Substitutions in a nanobody designed against an Acidobacteriota Cys-tRNA(Pro)/Cys-tRNA(Cys) deacylase

Target deacylase: MTAGVTTNATRALEGRKVAYAIAEFAAVDFTAEEAADKLGVPQADVFKTLVARGDRTGPIVAVVPTGTRLSTKKLARASGNRTVSLLAVEEMERLTGYVKGGCSPFGMRKPLPLFAHESVRGKPRMLCSAGRRGVQLVLSGDDFVAASGATVADVVEE

Starting nanobody (VHH): QVQLQESGGGLVQAGGSLRLSCTASGRTLLINYIGWFRQAPGKDREFVAAISWSRGSTDNAGSVKGRFTISRDNAKNTVYLQMNSLKPEDTAVYYCAALGLGRDRGPSGYEYWGQGTQVTVSS

Structure prediction before any mutation:
Amino acid sequence: MTAGVTTNATRALEGRKVAYAIAEFAAVDFTAEEAADKLGVPQADVFKTLVARGDRTGPIVAVVPTGTRLSTKKLARASGNRTVSLLAVEEMERLTGYVKGGCSPFGMRKPLPLFAHESVRGKPRMLCSAGRRGVQLVLSGDDFVAASGATVADVVEE
Amino acid sequence: QVQLQESGGGLVQAGGSLRLSCTASGRTLLINYIGWFRQAPGKDREFVAAISWSRGSTDNAGSVKGRFTISRDNAKNTVYLQMNSLKPEDTAVYYCAALGLGRDRGPSGYEYWGQGTQVTVSS
Repeated sequence: MTAGVTTNATRALEGRKVAYAIAEFAAVDFTAEEAADKLGVPQADVFKTLVARGDRTGPIVAVVPTGTRLSTKKLARASGNRTVSLLAVEEMERLTGYVKGGCSPFGMRKPLPLFAHESVRGKPRMLCSAGRRGVQLVLSGDDFVAASGATVADVVEE
Repeated sequence: QVQLQESGGGLVQAGGSLRLSCTASGRTLLINYIGWFRQAPGKDREFVAAISWSRGSTDNAGSVKGRFTISRDNAKNTVYLQMNSLKPEDTAVYYCAALGLGRDRGPSGYEYWGQGTQVTVSS
């Protein structure tokens, strides 16, 4: 197994027999940009996990590349909501069980609908939080979609 | 956590060609760059060529530019070094090496190494 890294996210992936690896870095500012820089990978390969609330469907998860901004309009359309707004940090932490800068799309306290930006399709390798600051999951985009059950859509601002 | 196995070395006449292969196994998702170094008898190990694992971008040393091409077959976790127009000074042990995520891209950052394969170019 891995050398001592176990999180709710890694437990979720182990239960699904998903091929993944763990990359660690010395986290200081807890941003996805820091992860990309310190791991030496393009920002487009590091995905942020954001939690929002839709007016009709409640909490939803969006996974978008670093260096992009979530489009709440596109997410509302993709998720069947009229409006969508990001959760406050404290509410996100309570709902997901994760801390800011360590929110993984895997292993949340409750299953939530998940929307991944379309750039995940066919991506040979992507990174996302393993649920702990300074720890990233590494897996293919197609394995991410299969394991997470994500709906793939265009959800980033131009 | 990453194992590298070279093959394809041998004896070839000057002006000839060889293709080296390096197959990666283990936790290959941890590879950032993979490539080739060489070491001739009595000389320091030198960089030859590397390819980005995910993007496929390449970098070649000036001494082999235009003659050697590095490529990757994603399905086989294998990189190739196509060596054309070989010269006696290309004689060396060729090592496959991989740079992990978060490592310095210079030669000292390459942390995974194969055992090496001999290439001998006769005049």

The site on the target comprised strand residues Ala21, Ala23, Val138 and Leu139, helical residues Lys38, Leu39 and Asp45, and loop residues Met1, Ala19, Tyr20, Gly40, Val41, Pro42, Pro124 and Arg125. It thus combined nonpolar side chains with charged groups of both signs. All structures and outcomes described here were computed, and none was tested experimentally.

Every substitution was in the nanobody, whose residues were numbered sequentially rather than by an antibody scheme. Each mutant was made from, and compared with, the best design so far, termed the template. The starting nanobody was the first template.

(1) Leu30Met in CDR1 was combined with Ser54Arg in CDR2. Leu30 had rested against target Ala21, and Ser54 had grazed target Asp45 and Arg125. The mutant scored far below the template and could not be placed reliably on the target. An arginine beside target Arg125 may have caused crowding or repulsion, but the two effects of the paired substitutions were not separated.

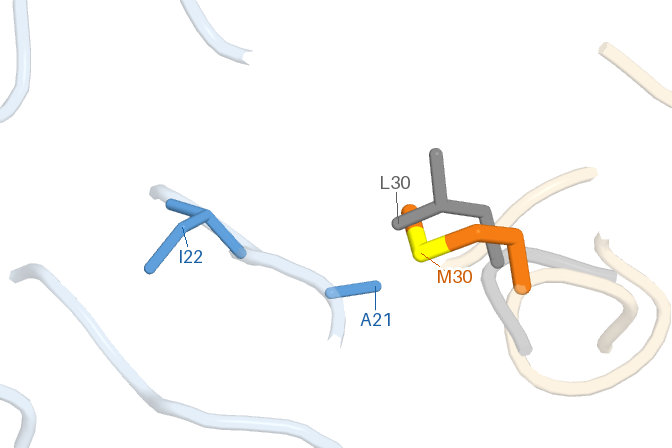
Leu30Met beside target Ala21 and Ile22, with the old side chain in gray, the new one in orange and target residues in blue. Throughout, dashed lines are the polar contacts of just the one model drawn; the text goes by what most predictions agree on, which may be fewer bonds.

(2) Leu101Phe enlarged a CDR3 side chain that lay in marginal contact with target Ala23, Leu39, Val41, Arg125 and Val138. It was predicted to be strongly deleterious. No dependable model of the complex emerged. Although the patch was largely nonpolar, the rigid ring may have been difficult to accommodate in this sequence background.

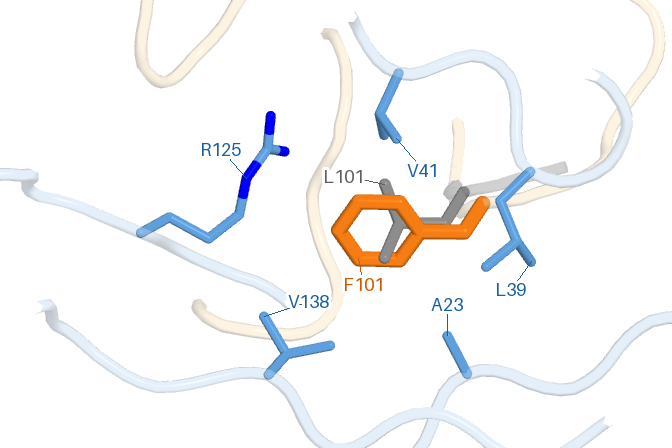
Leu101Phe with target Ala23, Leu39, Val41, Arg125 and Val138.

(3) Leu30Thr and Arg55Tyr replaced residues that had lain against target Ala21 and Pro42, respectively. The mutant was predicted to bind more weakly. Tyr55, in CDR2, contacted target Pro42 and hydrogen-bonded to Asp45, but Thr30 only brushed target Ala21 and Ile22, and nanobody Leu29 lost its packing against target Arg125 and Leu139. Loosening of CDR1 may have outweighed any gain in CDR2.

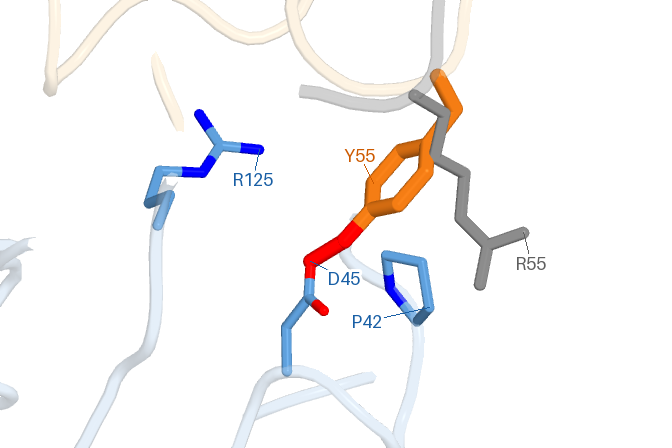
Arg55Tyr with target Pro42, Asp45 and Arg125.

(4) Arg55His was introduced alone, at the CDR2 position facing target Pro42. It was predicted to strengthen binding, and the mutant became the template. His55 kept that contact and added a hydrogen bond to target Asp45, while nanobody Ser54 gained one to target Arg125. The compact polar ring probably suited the proline and aspartate together, and removing a positive charge near Arg125 may also have helped.

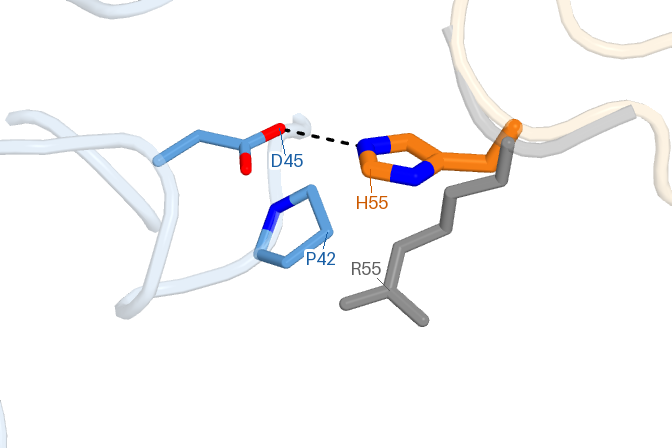
Arg55His beside target Pro42 and Asp45.

(5) Ser54Ala was paired with Glu111Gln in CDR3. Ser54 had hydrogen-bonded to target Arg125, whereas Glu111 had made no persistent contact. The mutant scored above the template, and both substitutions were carried forward. Ala54 lightly touched target Pro124 and Arg125, and Gln111 remained off the interface. The serine hydrogen bond appeared dispensable, but the contacts did not explain the gain or show which substitution produced it.

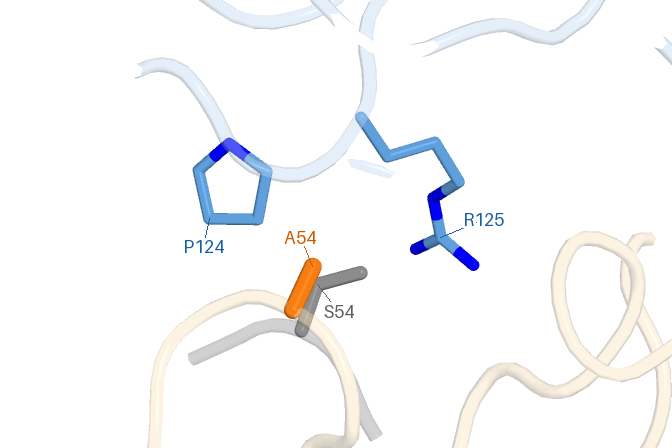
Ser54Ala beside target Pro124 and Arg125.

(6) Ala54Glu and Leu101Phe were made together. Ala54 had been just within reach of target Pro124 and Arg125, and Leu101 now sat against target Ala23 and Val138. The pair was predicted to weaken binding greatly. Glu54 lay against target Arg125, and Phe101 covered target Ala23, Leu39, Val41, Arg125 and Val138. Nanobody Arg27 gained a hydrogen bond to the target Tyr20 backbone, while nanobody Leu29 exchanged its backbone hydrogen bond to Arg125 for packing. The cost of bringing a carboxylate near target Asp45 may have exceeded the value of the added contacts.

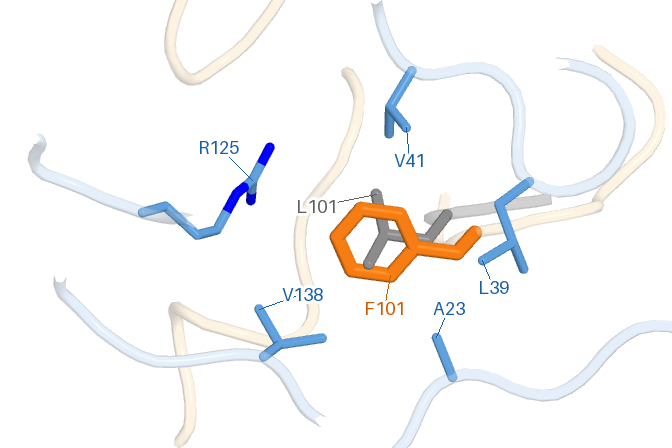
Leu101Phe among target Ala23, Leu39, Val41, Arg125 and Val138.

(7) Leu29Tyr altered a CDR1 residue whose side chain had nestled against target Tyr20, Val138 and Leu139 and whose backbone had hydrogen-bonded to target Arg125. The mutant was predicted to bind far more weakly. Its position on the target was uncertain. The longer, flat phenol probably fitted this nonpolar surface less well than the branched leucine.

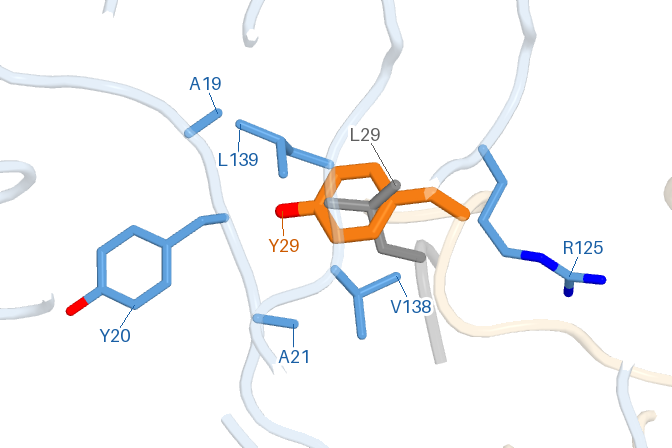
Leu29Tyr with target Ala19, Tyr20, Ala21, Arg125, Val138 and Leu139.

(8) Leu29Phe was combined with His55Gly. Leu29 had occupied the surface formed by target Tyr20, Val138 and Leu139, and His55 had engaged target Pro42 and Asp45. The combination was predicted to be strongly deleterious, and no binding mode could be assigned. This was consistent with a poor fit for aromatic rings at position 29, although removal of the histidine side chain could also have been responsible.

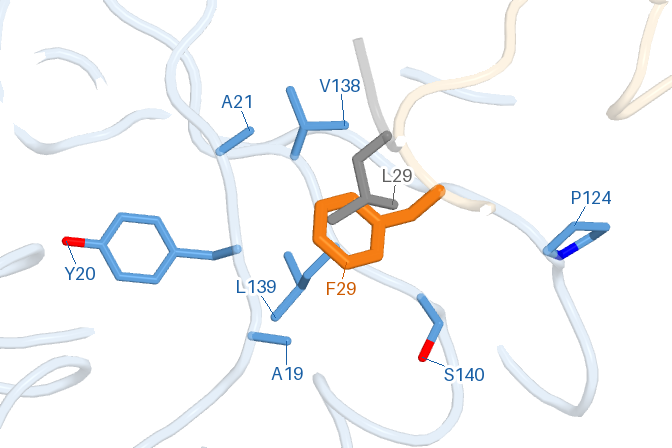
Leu29Phe with nearby target residues, including Tyr20, Pro124, Val138 and Leu139.

(9) Ile31Asp and Asn32Glu placed adjacent acidic residues in CDR1. The Ile31 backbone had hydrogen-bonded to target Arg125, and Asn32 to the backbone of target Gly40. The mutant scored far below the template, without a well-defined complex. Glutamate lacks the side-chain hydrogen-bond donor of asparagine, and stripping water from both carboxylates may have been costly despite the nearby arginine.

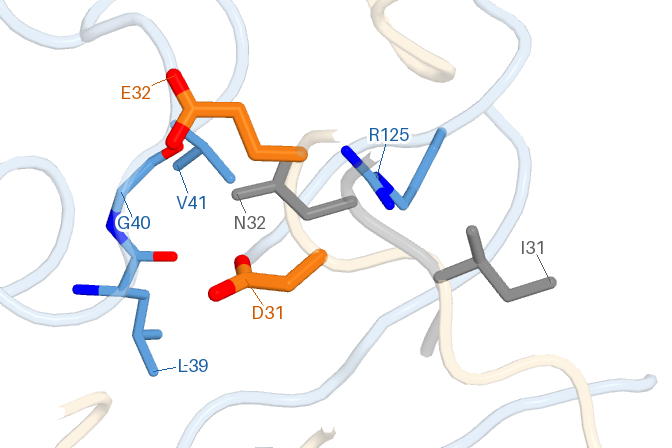
Ile31Asp and Asn32Glu superimposed on the template's pose, with target Leu39, Gly40, Val41 and Arg125.

(10) Leu30Met and Leu101Phe were made together. Leu30 had contacted target Ala21, and Leu101 target Ala23 and Val138. The mutant was predicted to bind more tightly and became the template. Phe101 spanned target Ala23, Leu39, Val41, Arg125 and Val138, whereas Met30 only skimmed Ala21. Nanobody Leu29 gained contact with target Ala19 but lost Val138, Leu139 and its backbone hydrogen bond to Arg125, and nanobody Asn32 acquired a hydrogen bond to that arginine. The ring may have filled the nonpolar patch productively once CDR1 could settle differently. Both substitutions had appeared in much poorer mutants, so the benefit apparently depended on their pairing, on the substitutions already retained, or on both.

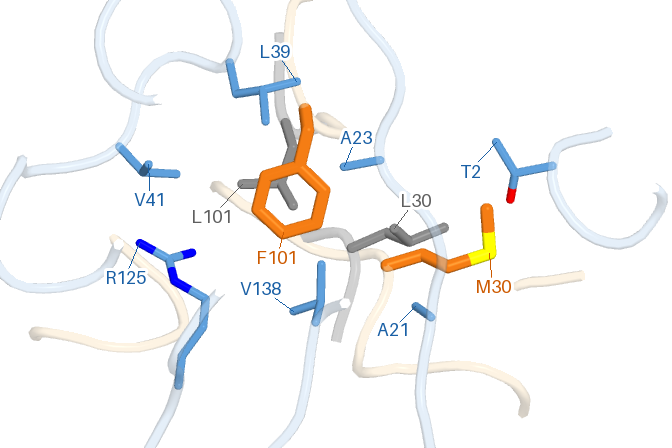
Leu30Met and Leu101Phe with target Thr2, Ala21, Ala23, Leu39, Val41, Arg125 and Val138.

(11) Tyr33Asp replaced a CDR1 residue that had made only glancing contact with target Gly40. It was predicted to be deleterious. Asp33 had no lasting contact with the target, although nanobody Arg105 gained a hydrogen bond to the Gly40 backbone. The contacts offered little explanation; the tyrosine may have supported the neighbouring loops.

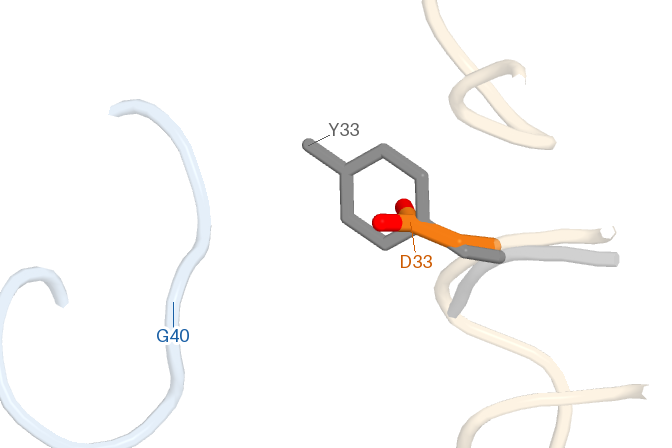
Tyr33Asp near target Gly40.

(12) Leu29Thr was paired with Asn32Met. In this template, Leu29 had lain against target Ala19 and Tyr20, and Asn32 had hydrogen-bonded to target Arg125 and the Gly40 backbone. Binding was predicted to be much weaker, and the nanobody had no reliable placement. Threonine offers less nonpolar surface and methionine lacks the amide group, so either change could have accounted for the loss.

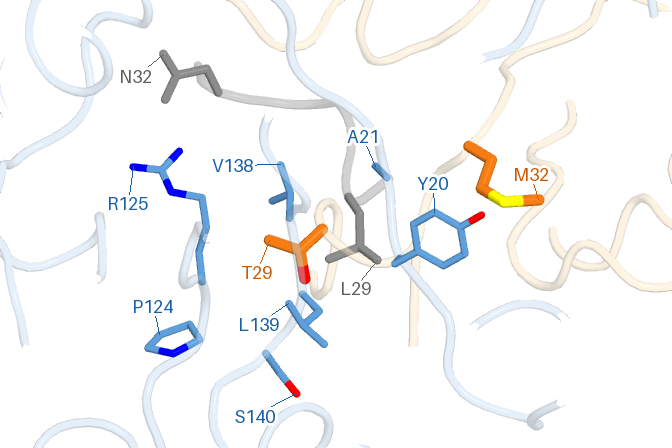
Leu29Thr and Asn32Met with target residues including Tyr20, Ala21, Arg125, Val138 and Leu139.

(13) Ala54Glu and His55Gly changed consecutive CDR2 residues. Ala54 had by now settled against target Arg125, while His55 contacted target Pro42 and hydrogen-bonded to Asp45. The mutant scored far below the template. Glu54 formed a salt bridge with target Arg125 and touched Pro124, but it also approached the negatively charged Asp45. Gly55 made no stable contact, and nanobody Leu29 regained target Leu139. Charge repulsion, loss of the histidine contacts, or both probably outweighed the salt bridge.

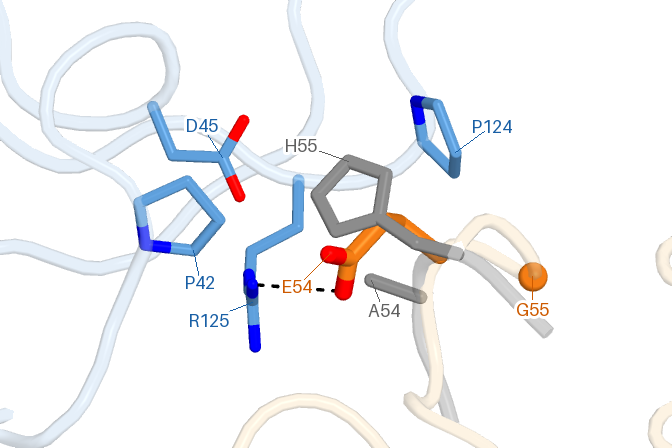
Ala54Glu and His55Gly with target Pro42, Asp45, Pro124 and Arg125.

(14) Asn32Lys was combined with Gly102Ile in CDR3. Asn32 had bridged target Gly40 and Arg125, and Gly102 had shared a main-chain hydrogen bond with target Leu39. The pair was predicted to weaken binding sharply, leaving the geometry of the complex unresolved. Lysine may have been repelled by Arg125, and a β-branched residue may have hindered the close approach of the two backbones.

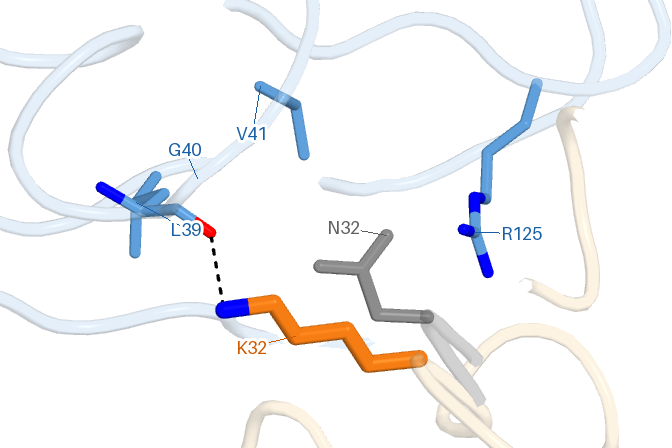
Asn32Lys with target Leu39, Gly40, Val41 and Arg125.

(15) Arg27Val and Tyr33Ser shortened two CDR1 side chains. Arg27 had lightly touched target Tyr20 and Ala21, and Tyr33 target Gly40. The mutant was predicted to bind far more weakly. Neither new residue maintained contact with the target. The loss of such slight contacts did not explain so large an effect, which suggested an indirect role in loop conformation.

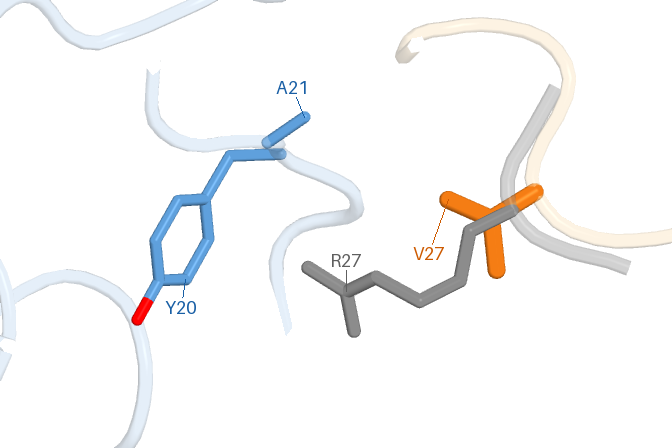
Arg27Val near target Tyr20 and Ala21.

(16) Asn32Trp and His55Val replaced the hydrogen-bonding partners of target Gly40 and Arg125 and of target Asp45, respectively. The substitutions were predicted to be strongly deleterious, and no trustworthy arrangement of the two proteins was obtained. Tryptophan may have been too bulky for the asparagine's position, and a valine side chain could not hydrogen-bond to the aspartate.

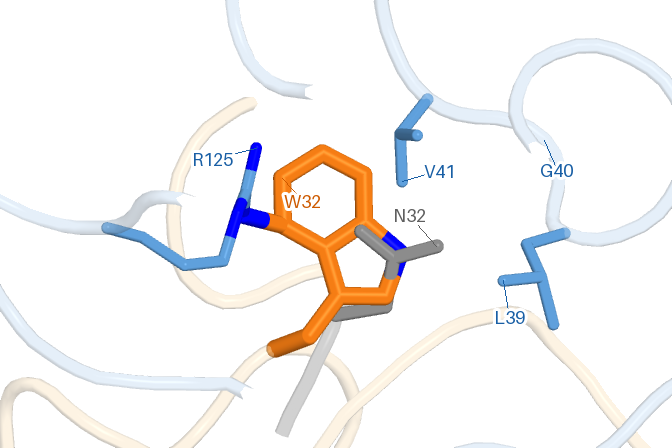
Asn32Trp with target Leu39, Gly40, Val41 and Arg125.

(17) Gly102Leu added a side chain where the CDR3 backbone had hydrogen-bonded to that of target Leu39. The mutant scored far below the template and yielded no convincing complex. Because this substitution was made alone, it implicated position 102 directly. As with isoleucine, the side chain probably either collided with the target or disfavored a backbone conformation accessible to glycine.

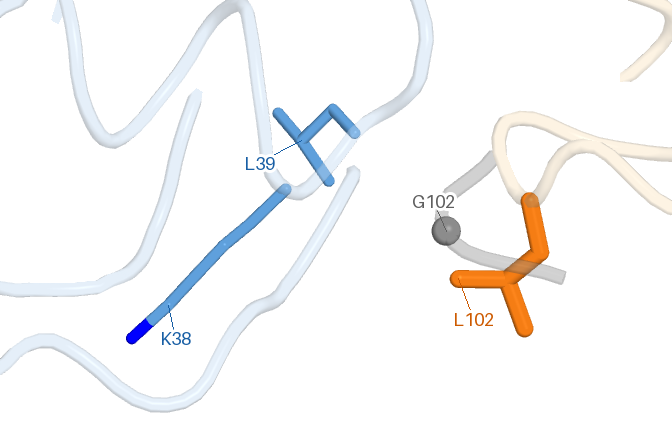
Gly102Leu superimposed on the template's pose, with target Lys38 and Leu39.

The best design overall was mutant 10, which carried Leu30Met, Ser54Ala, Arg55His, Leu101Phe and Glu111Gln. It scored far above the starting nanobody, and its interface was modelled with confidence.

Final nanobody: QVQLQESGGGLVQAGGSLRLSCTASGRTLMINYIGWFRQAPGKDREFVAAISWAHGSTDNAGSVKGRFTISRDNAKNTVYLQMNSLKPEDTAVYYCAALGFGRDRGPSGYQYWGQGTQVTVSS

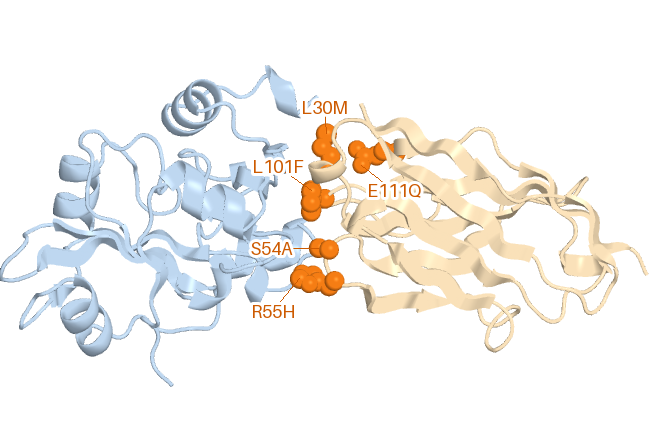
The final complex, with the target in pale blue, the nanobody in pale orange and the side chains that differ from the start as orange spheres.

Taken together, the predictions favored an interface carried by nanobody positions 29, 32, 54, 55, 101 and 102, with a further contact between framework Gln1 and target Met1. In CDR1, they favored leucine at 29 against target Ala19 and Tyr20, and a small amide at 32 bridging target Gly40 and Arg125, although position 32 was never varied alone. In CDR2, they favored a small, uncharged residue at 54 beside target Arg125, and histidine at 55 to meet both Pro42 and Asp45. In CDR3, they favored glycine at 102 for backbone pairing with target Leu39, and a nonpolar residue at 101 over target Ala23, Leu39, Val41 and Val138. Phenylalanine was favored there only alongside Met30, Ala54, His55 and Gln111.

The predictions disfavored aromatic residues at nanobody position 29, bulky side chains at 102, and replacement of Tyr33 despite its slight contact. Long charged residues at 54, an acidic pair at 31 and 32, and valine at 27 also appeared best avoided, though that evidence came only from double mutants.